Questions about a three-helix binder and the TTF-type zinc finger protein it is designed to hold

Which two proteins are involved? The target is a putative transcription factor and/or regulator of the TTF-type (Zn) family from Mesangiospermae, perhaps only one domain of it. The binder is an 81-residue minibinder.

Target sequence: MQNFLKRSRPSHEQGSSSQHVSCNLEELPSDPGKRPKMSTYHPNDQEIIRRAYLQKGPCQPNQHNFPQRKIGNSMRRFCPSWFNEFGNWLEYSIEKDAAFCLCCYLFRPDFGKQAGGDTFITEGFTSWNKKTTLSSHVGAGPNSTHNIAWKKCGDLMKQDQHIEGWSCLFISIEG

Starting binder sequence: NEDEEIQLMFDEYRFMYLAKRFLKYIRRFKESRKIEYLEKTLEQYNGSIEVMEKVKDNKELYELFKEVIDKLGKKIIEALQ

Co-folded model of the target and the binder:
């Protein structure tokens, strides 16, 4: 149910506004390269949007014909086998031909120093010859930015389990 | 281990999502008889089997997913009749 069908309108035409992007869960971009920053959604909608993306899971078009790029002296492409190894957070954008991190999109704050640095939440990772960058993004130990976001995903999913039960699914199957 | 627990929660969420999409597309197939909705139904079904195989070391969750998959399989057969 939408609680914010319309925003307050200015009384006359004014230039810029700090208005947020409206939320329609069916229209949320699956492709990580097409997503607005989480902060551009209305604050009241952000938790619902995070839950919707967690329920969909990472965007992993494993049937896609991945384009080749020349990197150094070789032709390289995204490796769909990486979805098996990094399968709960790794996303691929057809739009950008680039890899992204779902967890960091959902939970890494976009204030201050997070505005730059990690390509997995900005322009996307494209160096297909450097698989070790995926492991470096995850980092070692619990205090990497990826692992903090990963734990926040877990915390949110743990809360959601009590709201939507398996009994609802079984009722729907029988109906 | 906390990391394994979170991975199982992602797998559980993914399975629930695929099952719900299955129910959406099989209803659309039954109403319209358009083959593209049956194709989407089968994609969700096969995807749910893949998730079930990811959790095969957790007997309780595997059996729960298998019970759902068996019920979804019966719905495919009913819809084709």
């Amino acid at each position: 149910m939408q609680n914010f069908l319309k925003r307050s309108r200015p009384s006359h035409e004014q230039g810029s506004s700090s208005q947020h992007v409206s939320c329609n869960l069916e229209e949320l971009p699956s492709d990580p390269g097409k997503r607005p920053k989480m902060s551009t959604y209305h604050p009241n909608d952000q938790e619902i949007i995070r839950r919707a993306y967690l329920q969909k899971g990472p965007c992993q078009p494993n049937q896609h014909n991945f384009p080749q790029r020349k990197i150094g002296n070789s032709m390289r492409r995204f490796c769909p086998s990486w979805f098996n190894e990094f399968g709960n957070w790794l996303e691929y954008s057809i739009e950008k031909d680039a890899a992204f991190c779902l967890c960091c999109y959902l939970f890494r704050p976009d204030f201050g120093k997070q505005a730059g640095g990690d390509t997995f939440i900005t322009e996307g990772f494209t160096s297909w010859n450097k698989k070790t960058t995926l492991s470096s993004h995850v980092g070692a130990g619990p205090n990497s930015t990826h692992n903090i976001a990963w734990k926040k995903c877990g915390d949110l999913m743990k809360q959601d389990q009590h709201i939507e039960g398996w009994s609802c699914l079984f009722i729907s199957i029988e109906g | 281990n906390e990391d394994e627990e979170i991975q199982l929660m992602f797998d559980e969420y993914r399975f629930m999502y695929l099952a719900k999409r299955f129910l959406k597309y099989i209803r659309r197939f039954k109403e319209s008889r358009k083959i593209e909705y049956l194709e989407k139904t089968l994609e969700q079904y096969n995807g749910s089997i893949e998730v079930m195989e990811k959790v095969k070391d957790n007997k309780e969750l595997y059996e729960l997913f298998k019970e759902v998959i068996d019920k979804l399989g019966k719905k495919i057969i009913e819809a084709l009749q």

Where do they meet? The binder's first helix lies along target helix residues Trp150, Gly154 and Met157, with target Asn88 in a nearby loop. Its third helix joins the first around target Trp166, Phe170 and Ile173. All structures and outcomes here are computed, not measured in a laboratory. Each mutant is compared with the template, the best design so far, and its substitutions are kept only if it comes out ahead.

What changes with histidine in place of Asp3, methionine in place of Phe10 and lysine in place of Met16? In the starting design, Asp3 hydrogen-bonds target Trp150, Phe10 sits among target Leu54, Asn88, Trp150, Cys153 and Met157, and Met16 rests on target Trp166.

This mutant outperforms the template in silico by a wide margin, so all three substitutions are carried forward. His3 keeps the bond to Trp150 and adds a backbone hydrogen bond and surface contact. Met10 touches fewer residues, while Lys16 stays on Trp166. Histidine's aromatic ring may suit Trp150, but the three effects cannot be separated.

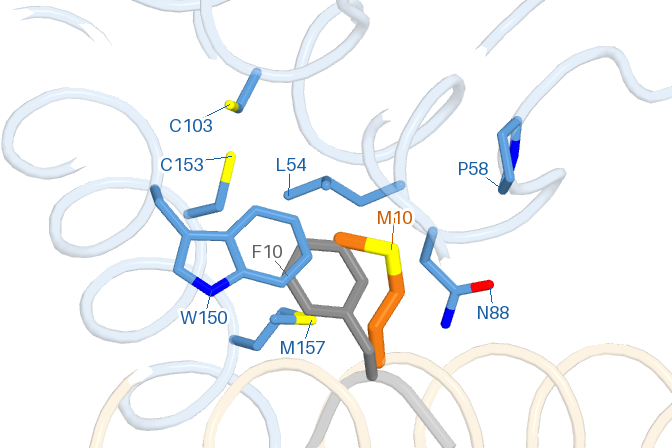
Methionine in place of Phe10, with target Leu54, Pro58, Asn88, Cys103, Trp150, Cys153 and Met157; the old side chain is gray, the new one orange and the target blue. Throughout, dashed lines are the polar contacts of just the one model drawn; the text counts only contacts that most of the models share.

Can the template take aspartate in place of Glu2, tryptophan in place of Met9 and aspartate in place of Glu67? Glu2 only grazes target Lys151, Met9 nestles against target Gly154, Met157 and Lys158, and Glu67 lies on target Phe170.

The mutant falls far behind in the prediction, and the template stays. Trp9 keeps Lys158 and reaches Gln161 but loses Gly154 and Met157, Asp2 has no steady contact, and Asp67 merely grazes Phe170. Tryptophan's bulk is a plausible problem at position 9, though not an isolated one.

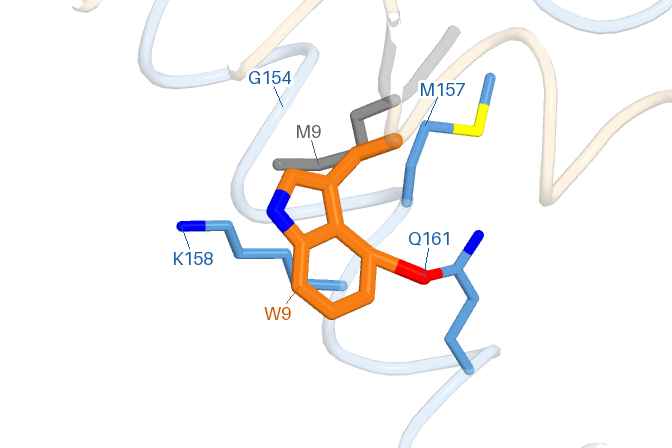
Tryptophan in place of Met9, with target Gly154, Met157, Lys158 and Gln161.

What if valine replaces His3, methionine replaces Lys16 and valine replaces Glu67? His3 bonds to and lies against target Trp150, Lys16 covers target Trp166, and Glu67 touches target Phe170.

In silico, this mutant underperforms badly, so the template is unchanged. Val3 and Val67 make only glancing contact, whereas Met16 still covers Trp166 and adds Gly165. One likely factor is that valine's side chain cannot hydrogen-bond to Trp150 as histidine's does.

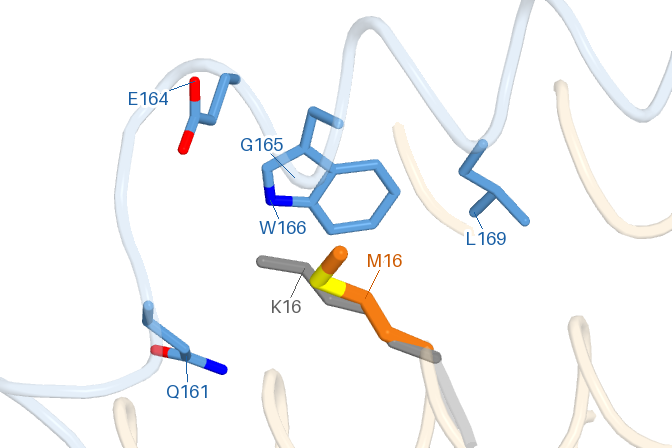
Methionine in place of Lys16, with target Gln161, Glu164, Gly165, Trp166 and Leu169.

How does the template respond to methionine in place of Phe15, arginine in place of Lys20 and isoleucine in place of Leu64? Phe15 covers target Trp166, Lys20 forms a salt bridge with target Glu164, and Leu64 touches target Trp166 and Phe170.

The prediction puts mutant and template about level, and the template is kept. Met15 and Ile64 hold Trp166, though Ile64 loses Phe170, and Arg20 preserves the salt bridge. Similar polarity and charge probably explain the tolerance.

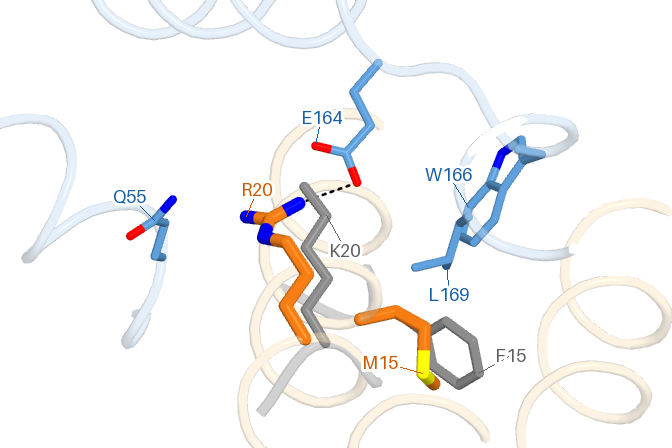
Arginine in place of Lys20 and methionine in place of Phe15, with target Gln55, Glu164, Trp166 and Leu169.

Do smaller side chains serve, with alanine in place of Ile6 and isoleucine in place of Phe65? Ile6 fits against target Trp150 and Gly154, and Phe65 lies on target Trp166.

This mutant comes out far behind in the prediction, leaving the template as it was. Ala6 loses Gly154, Ile65 barely reaches Trp166, and binder Asp11 loses its hydrogen bond to target Asn88. The lost nonpolar surface is a likely cost, shared between the two positions.

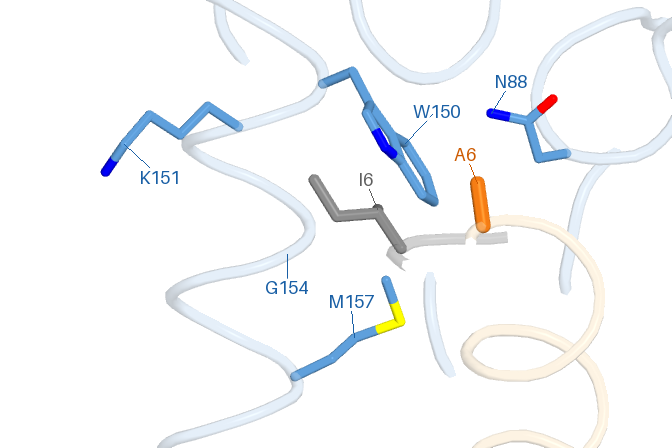
Alanine in place of Ile6, with target Asn88, Trp150, Lys151, Gly154 and Met157.

What follows from glutamate in place of Asp11, histidine in place of Leu23 and threonine in place of Leu64? Asp11 hydrogen-bonds target Asn88, Leu23 meets target Ser172 and Ile173, and Leu64 touches target Trp166 and Phe170.

It underperforms by a large margin in silico, and the template stands. Glu11 and Thr64 have no steady target contact, while His23 shifts to Gly175. Swapping greasy leucines for more polar groups probably weakens the contact with target Ile173 and Phe170.

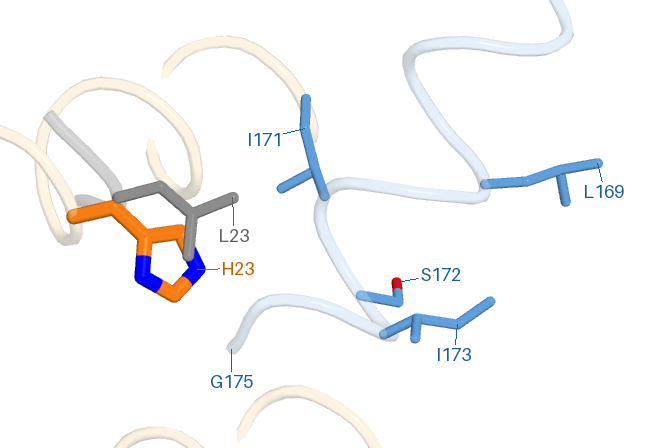
Histidine in place of Leu23, with target Leu169, Ile171, Ser172, Ile173 and Gly175.

Does Tyr13 need its hydroxyl, if phenylalanine replaces it and lysine replaces Glu2? Tyr13 lies against target Leu54, Gln55 and Met157 and hydrogen-bonds target Asp160; Glu2 just grazes target Lys151.

The mutant lands far behind in the prediction, so neither substitution is kept. The model gives no reliable placement for either new side chain. Phenylalanine cannot make tyrosine's side-chain hydrogen bond, which may matter, but Lys2 is a second suspect.

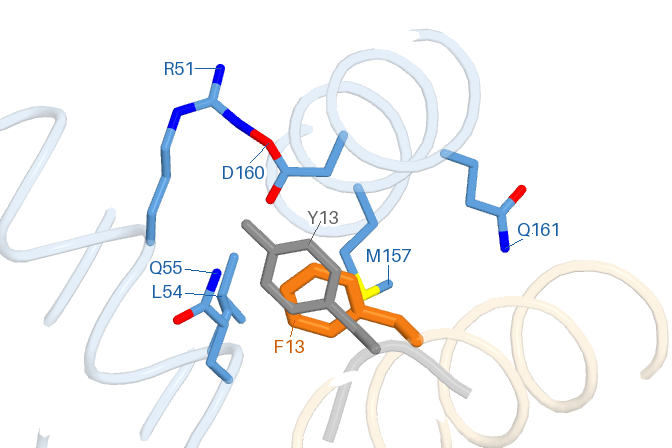
Phenylalanine in place of Tyr13, with target Arg51, Leu54, Gln55, Met157, Asp160 and Gln161.

What if glutamate replaces Lys16, proline replaces Lys54 and valine replaces Leu72? Lys16 covers target Trp166, Lys54 in the second helix hydrogen-bonds target Asn88, and Leu72 touches target Ile173.

Far weaker binding is predicted, and the template is retained. Glu16 only skims Gly165, Pro54 loses its target contact, and Val72 keeps Ile173. A negative charge at position 16, near target Glu164, may be unfavorable, though proline within a helix is also risky.

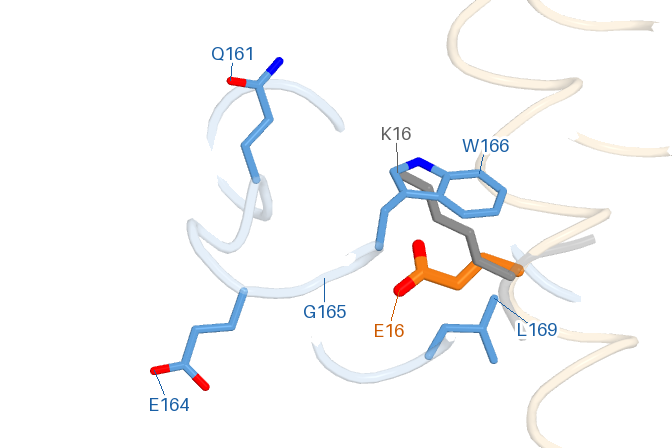
Glutamate in place of Lys16, with target Gln161, Glu164, Gly165, Trp166 and Leu169.

Would methionine do in place of both Glu2 and Gln7? Glu2 makes slight contact with target Lys151. Gln7 touches target Gly87 and Asn88, and both its backbone and its side chain hydrogen-bond Asn88.

This mutant plainly underperforms the template in silico and is set aside. Met7 keeps the backbone bond and leans on Trp150, but the side-chain bond to Asn88 is gone; Met2 finds no steady partner. Methionine's poor hydrogen bonding is a likely reason at position 7.

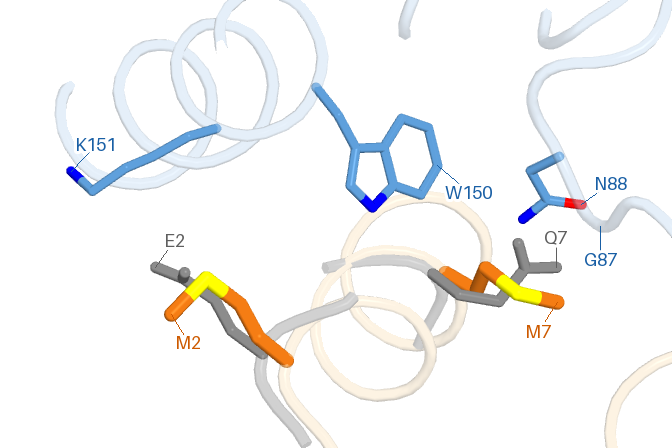
Methionine in place of Gln7 and of Glu2, with target Gly87, Asn88, Trp150 and Lys151.

How much rests on the end of the third helix, if threonine replaces Val68 and glutamate replaces both Lys71 and Lys75? Val68 touches target Phe170 and Ile173; Lys71 touches both and forms a salt bridge with target Glu174; Lys75 contacts Ile173 and hydrogen-bonds its backbone.

Prediction shows no real difference, so the template remains. Yet Thr68 only grazes Trp166 and Phe170, and both glutamates lack steady target contact. The contacts do not explain this tolerance; perhaps this edge contributes little.

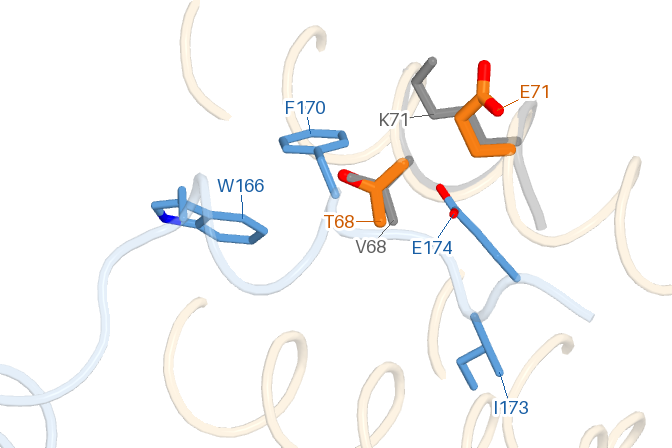
Threonine in place of Val68 and glutamate in place of Lys71, with target Trp166, Phe170, Ile173 and Glu174.

What happens with arginine in place of Ile6, phenylalanine in place of Met9 and glycine in place of Tyr13? Ile6 sits on target Trp150 and Gly154, Met9 on Gly154, Met157 and Lys158, and Tyr13 on Leu54, Gln55 and Met157, with a hydrogen bond to Asp160.

The mutant trails the template by a wide margin in silico, and nothing is carried forward. Arg6 touches Trp150 and Lys151, Phe9 moves to Gln161, and Gly13 has no steady contact. Glycine has no side chain to replace tyrosine's contacts, a probable part of the loss.

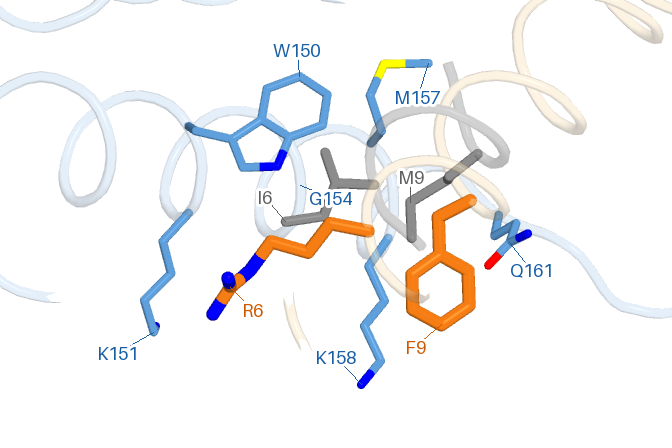
Phenylalanine in place of Met9 and arginine in place of Ile6, with target Trp150, Lys151, Gly154, Met157, Lys158 and Gln161.

Can an aromatic residue work at position 16, with tyrosine in place of Lys16 and isoleucine in place of Leu64? Lys16 covers target Trp166, and Leu64 touches Trp166 and Phe170.

The two designs come out roughly even in the prediction; the template holds its place. Tyr16 contacts Trp166 and Leu169 and hydrogen-bonds Glu164, while Ile64 only skims Phe170. Tyrosine's ring and hydroxyl plausibly offset the weaker contact at position 64.

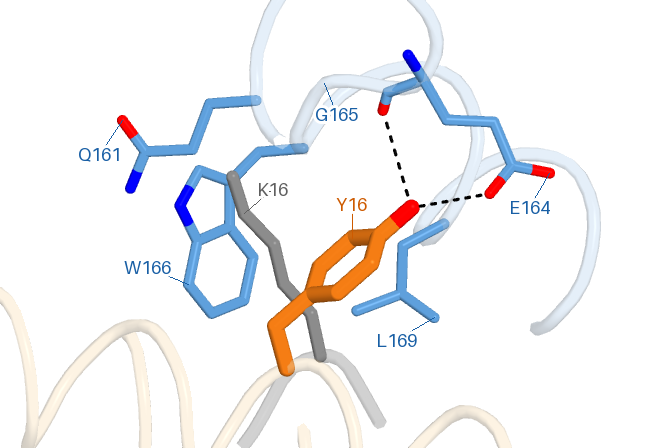
Tyrosine in place of Lys16, with target Gln161, Glu164, Gly165, Trp166 and Leu169.

And with methionine in place of Ile6, proline in place of Tyr13 and valine in place of Leu23? Ile6 sits on target Trp150 and Gly154, Tyr13 on Leu54, Gln55, Met157 and Asp160, and Leu23 on Ser172 and Ile173.

Again the mutant is far behind in the prediction, and the template is unaltered. Met6 and Val23 keep much of their contact, but Pro13 touches only Met157 and Gln161, and His3 loses all its contacts with Trp150. Proline tends to disturb helices, which may be the main harm.

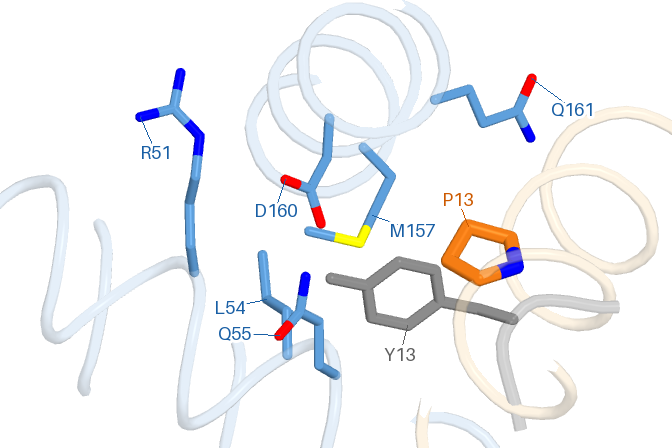
Proline in place of Tyr13, with target Arg51, Leu54, Gln55, Met157, Asp160 and Gln161.

Is there room for arginine in place of Leu23 and tyrosine in place of Glu67? Leu23 meets target Ser172 and Ile173, and Glu67 lies on target Phe170.

In silico this mutant matches the template closely, without displacing it. Arg23 hydrogen-bonds Ser172 but gives up Ile173, while Tyr67 stays on Phe170 and hydrogen-bonds Glu174. The new polar contacts may balance the lost nonpolar ones.

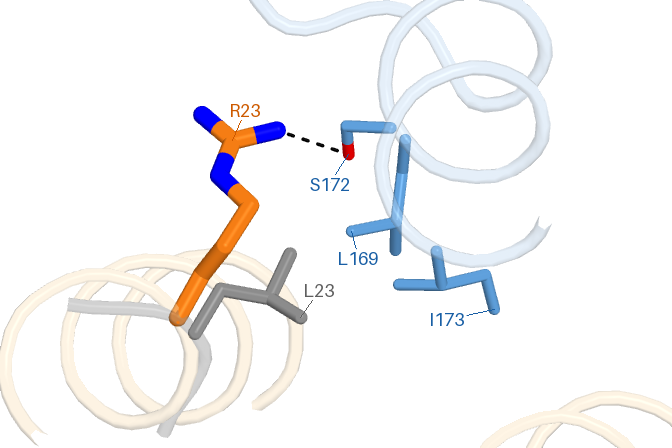
Arginine in place of Leu23, with target Leu169, Ser172 and Ile173.

What do histidine in place of Gln7, valine in place of Met10 and asparagine in place of Leu23 do? Gln7 touches and hydrogen-bonds target Asn88, Met10 touches Asn88, Trp150 and Met157, and Leu23 meets Ser172 and Ile173.

The mutant underperforms heavily in silico, so the template persists. His7 still bonds Asn88, Val10 keeps the same neighbors, and Asn23 bonds Ser172 but loses Ile173. Binder Asp11 also loses its bond to Asn88. These contacts only partly account for so large a drop.

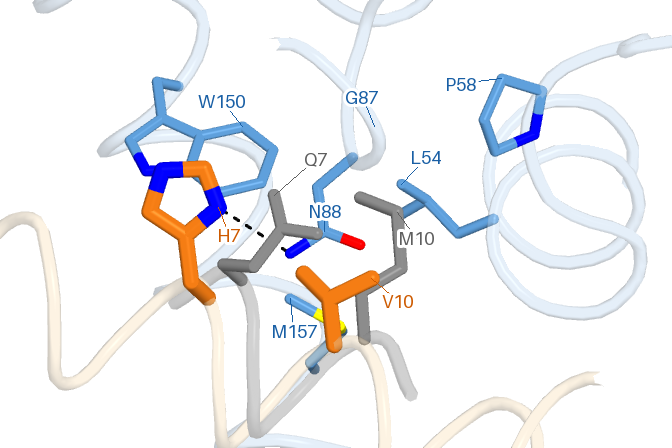
Valine in place of Met10 and histidine in place of Gln7, with target Leu54, Pro58, Gly87, Asn88, Trp150 and Met157.

How do asparagine in place of Lys16, isoleucine in place of Leu64 and arginine in place of Val68 fare together? Lys16 covers target Trp166, Leu64 touches Trp166 and Phe170, and Val68 touches Phe170 and Ile173.

Much weaker binding is predicted, and the template is kept. Arg68 holds its neighbors and bonds the backbone of Ile171, but Asn16 and Ile64 leave Trp166, Phe15 loses it too, and Lys20 drops its salt bridge with Glu164. Loss of that charge pairing may contribute.

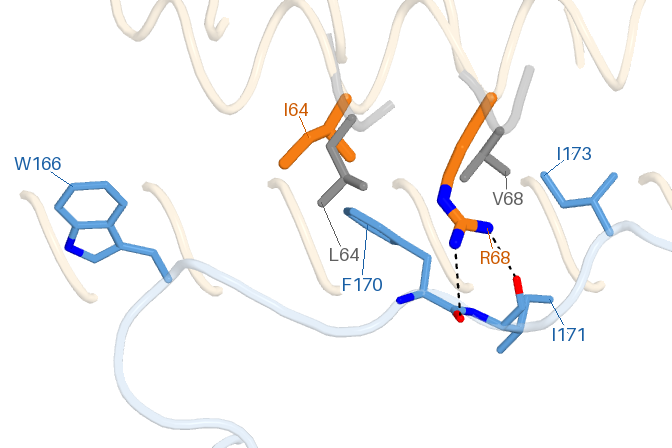
Arginine in place of Val68 and isoleucine in place of Leu64, with target Trp166, Phe170, Ile171 and Ile173.

What if aspartate replaces Gln7 and lysine replaces Glu67? Gln7 touches target Gly87 and hydrogen-bonds Asn88 through both backbone and side chain; Glu67 lies on target Phe170.

This mutant comes out ahead in the prediction, by a plain margin, and both substitutions enter the template. Asp7 keeps both bonds to Asn88, adds one to its side chain and touches Trp150; Lys67 stays on Phe170. Aspartate's short, charged side chain seems to suit Asn88, but the gain cannot be assigned to either change alone.

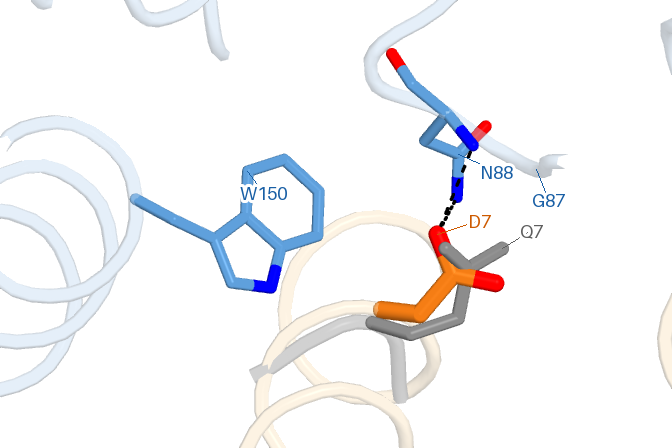
Aspartate in place of Gln7, with target Gly87, Asn88 and Trp150.

Finally, what of aspartate in place of Glu12, methionine in place of Arg14 and glutamate in place of Lys75? Glu12 hydrogen-bonds and touches target Trp166, Arg14 lies on target Lys56, and Lys75 touches Ile173 and bonds its backbone.

The mutant is far behind in silico, and the template stands. The model places none of the three new side chains reliably, so contacts cannot explain the drop. Aspartate's shorter reach at position 12 is one possibility.

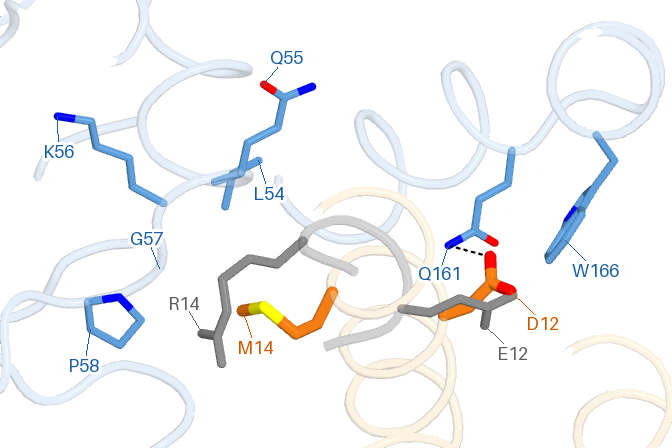
Methionine in place of Arg14 and aspartate in place of Glu12, with target Leu54, Gln55, Lys56, Gly57, Pro58, Gln161 and Trp166.

Which design is best overall? It is the starting binder with His3, Asp7, Met10, Lys16 and Lys67, predicted to bind far better than the start.

Final binder sequence: NEHEEIDLMMDEYRFKYLAKRFLKYIRRFKESRKIEYLEKTLEQYNGSIEVMEKVKDNKELYELFKKVIDKLGKKIIEALQ

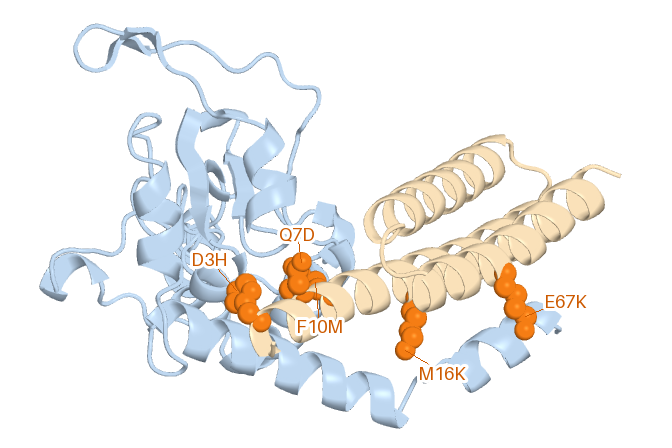
The whole final complex, target pale blue and binder pale orange, with side chains that differ from the start as orange spheres.

What does this target want from a binder? The predictions favor a first helix that meets target Trp150, Gly154 and Met157 with nonpolar side chains: Ile6, Met9 and Met10. Every replacement tried for Ile6 or Met9 belongs to a mutant that falls far behind, though always with other changes. Beside them, His3 suits Trp150, and a polar residue that bonds Asn88, best as Asp7, suits the loop. Tyr13 looks worth keeping: phenylalanine, glycine and proline all appear in far weaker mutants, never alone.

Around target Trp166, nonpolar Phe15, Leu64 and Phe65 cover the surface. Lysine or tyrosine seems acceptable at position 16, while glutamate and asparagine appear only in poor mutants. A positive charge at position 20 pairs with target Glu164. At position 67, lysine is in the best design and tyrosine is tolerated. The far end of the third helix, at positions 68, 71 and 75, looks more forgiving, though arginine at 68 occurs in a poor mutant.

What is best avoided? The predictions advise against bulky aromatics at position 9, proline within the helices, and giving up the hydrogen bonds to Asn88. Since every mutant combines substitutions, these are leads to test one at a time.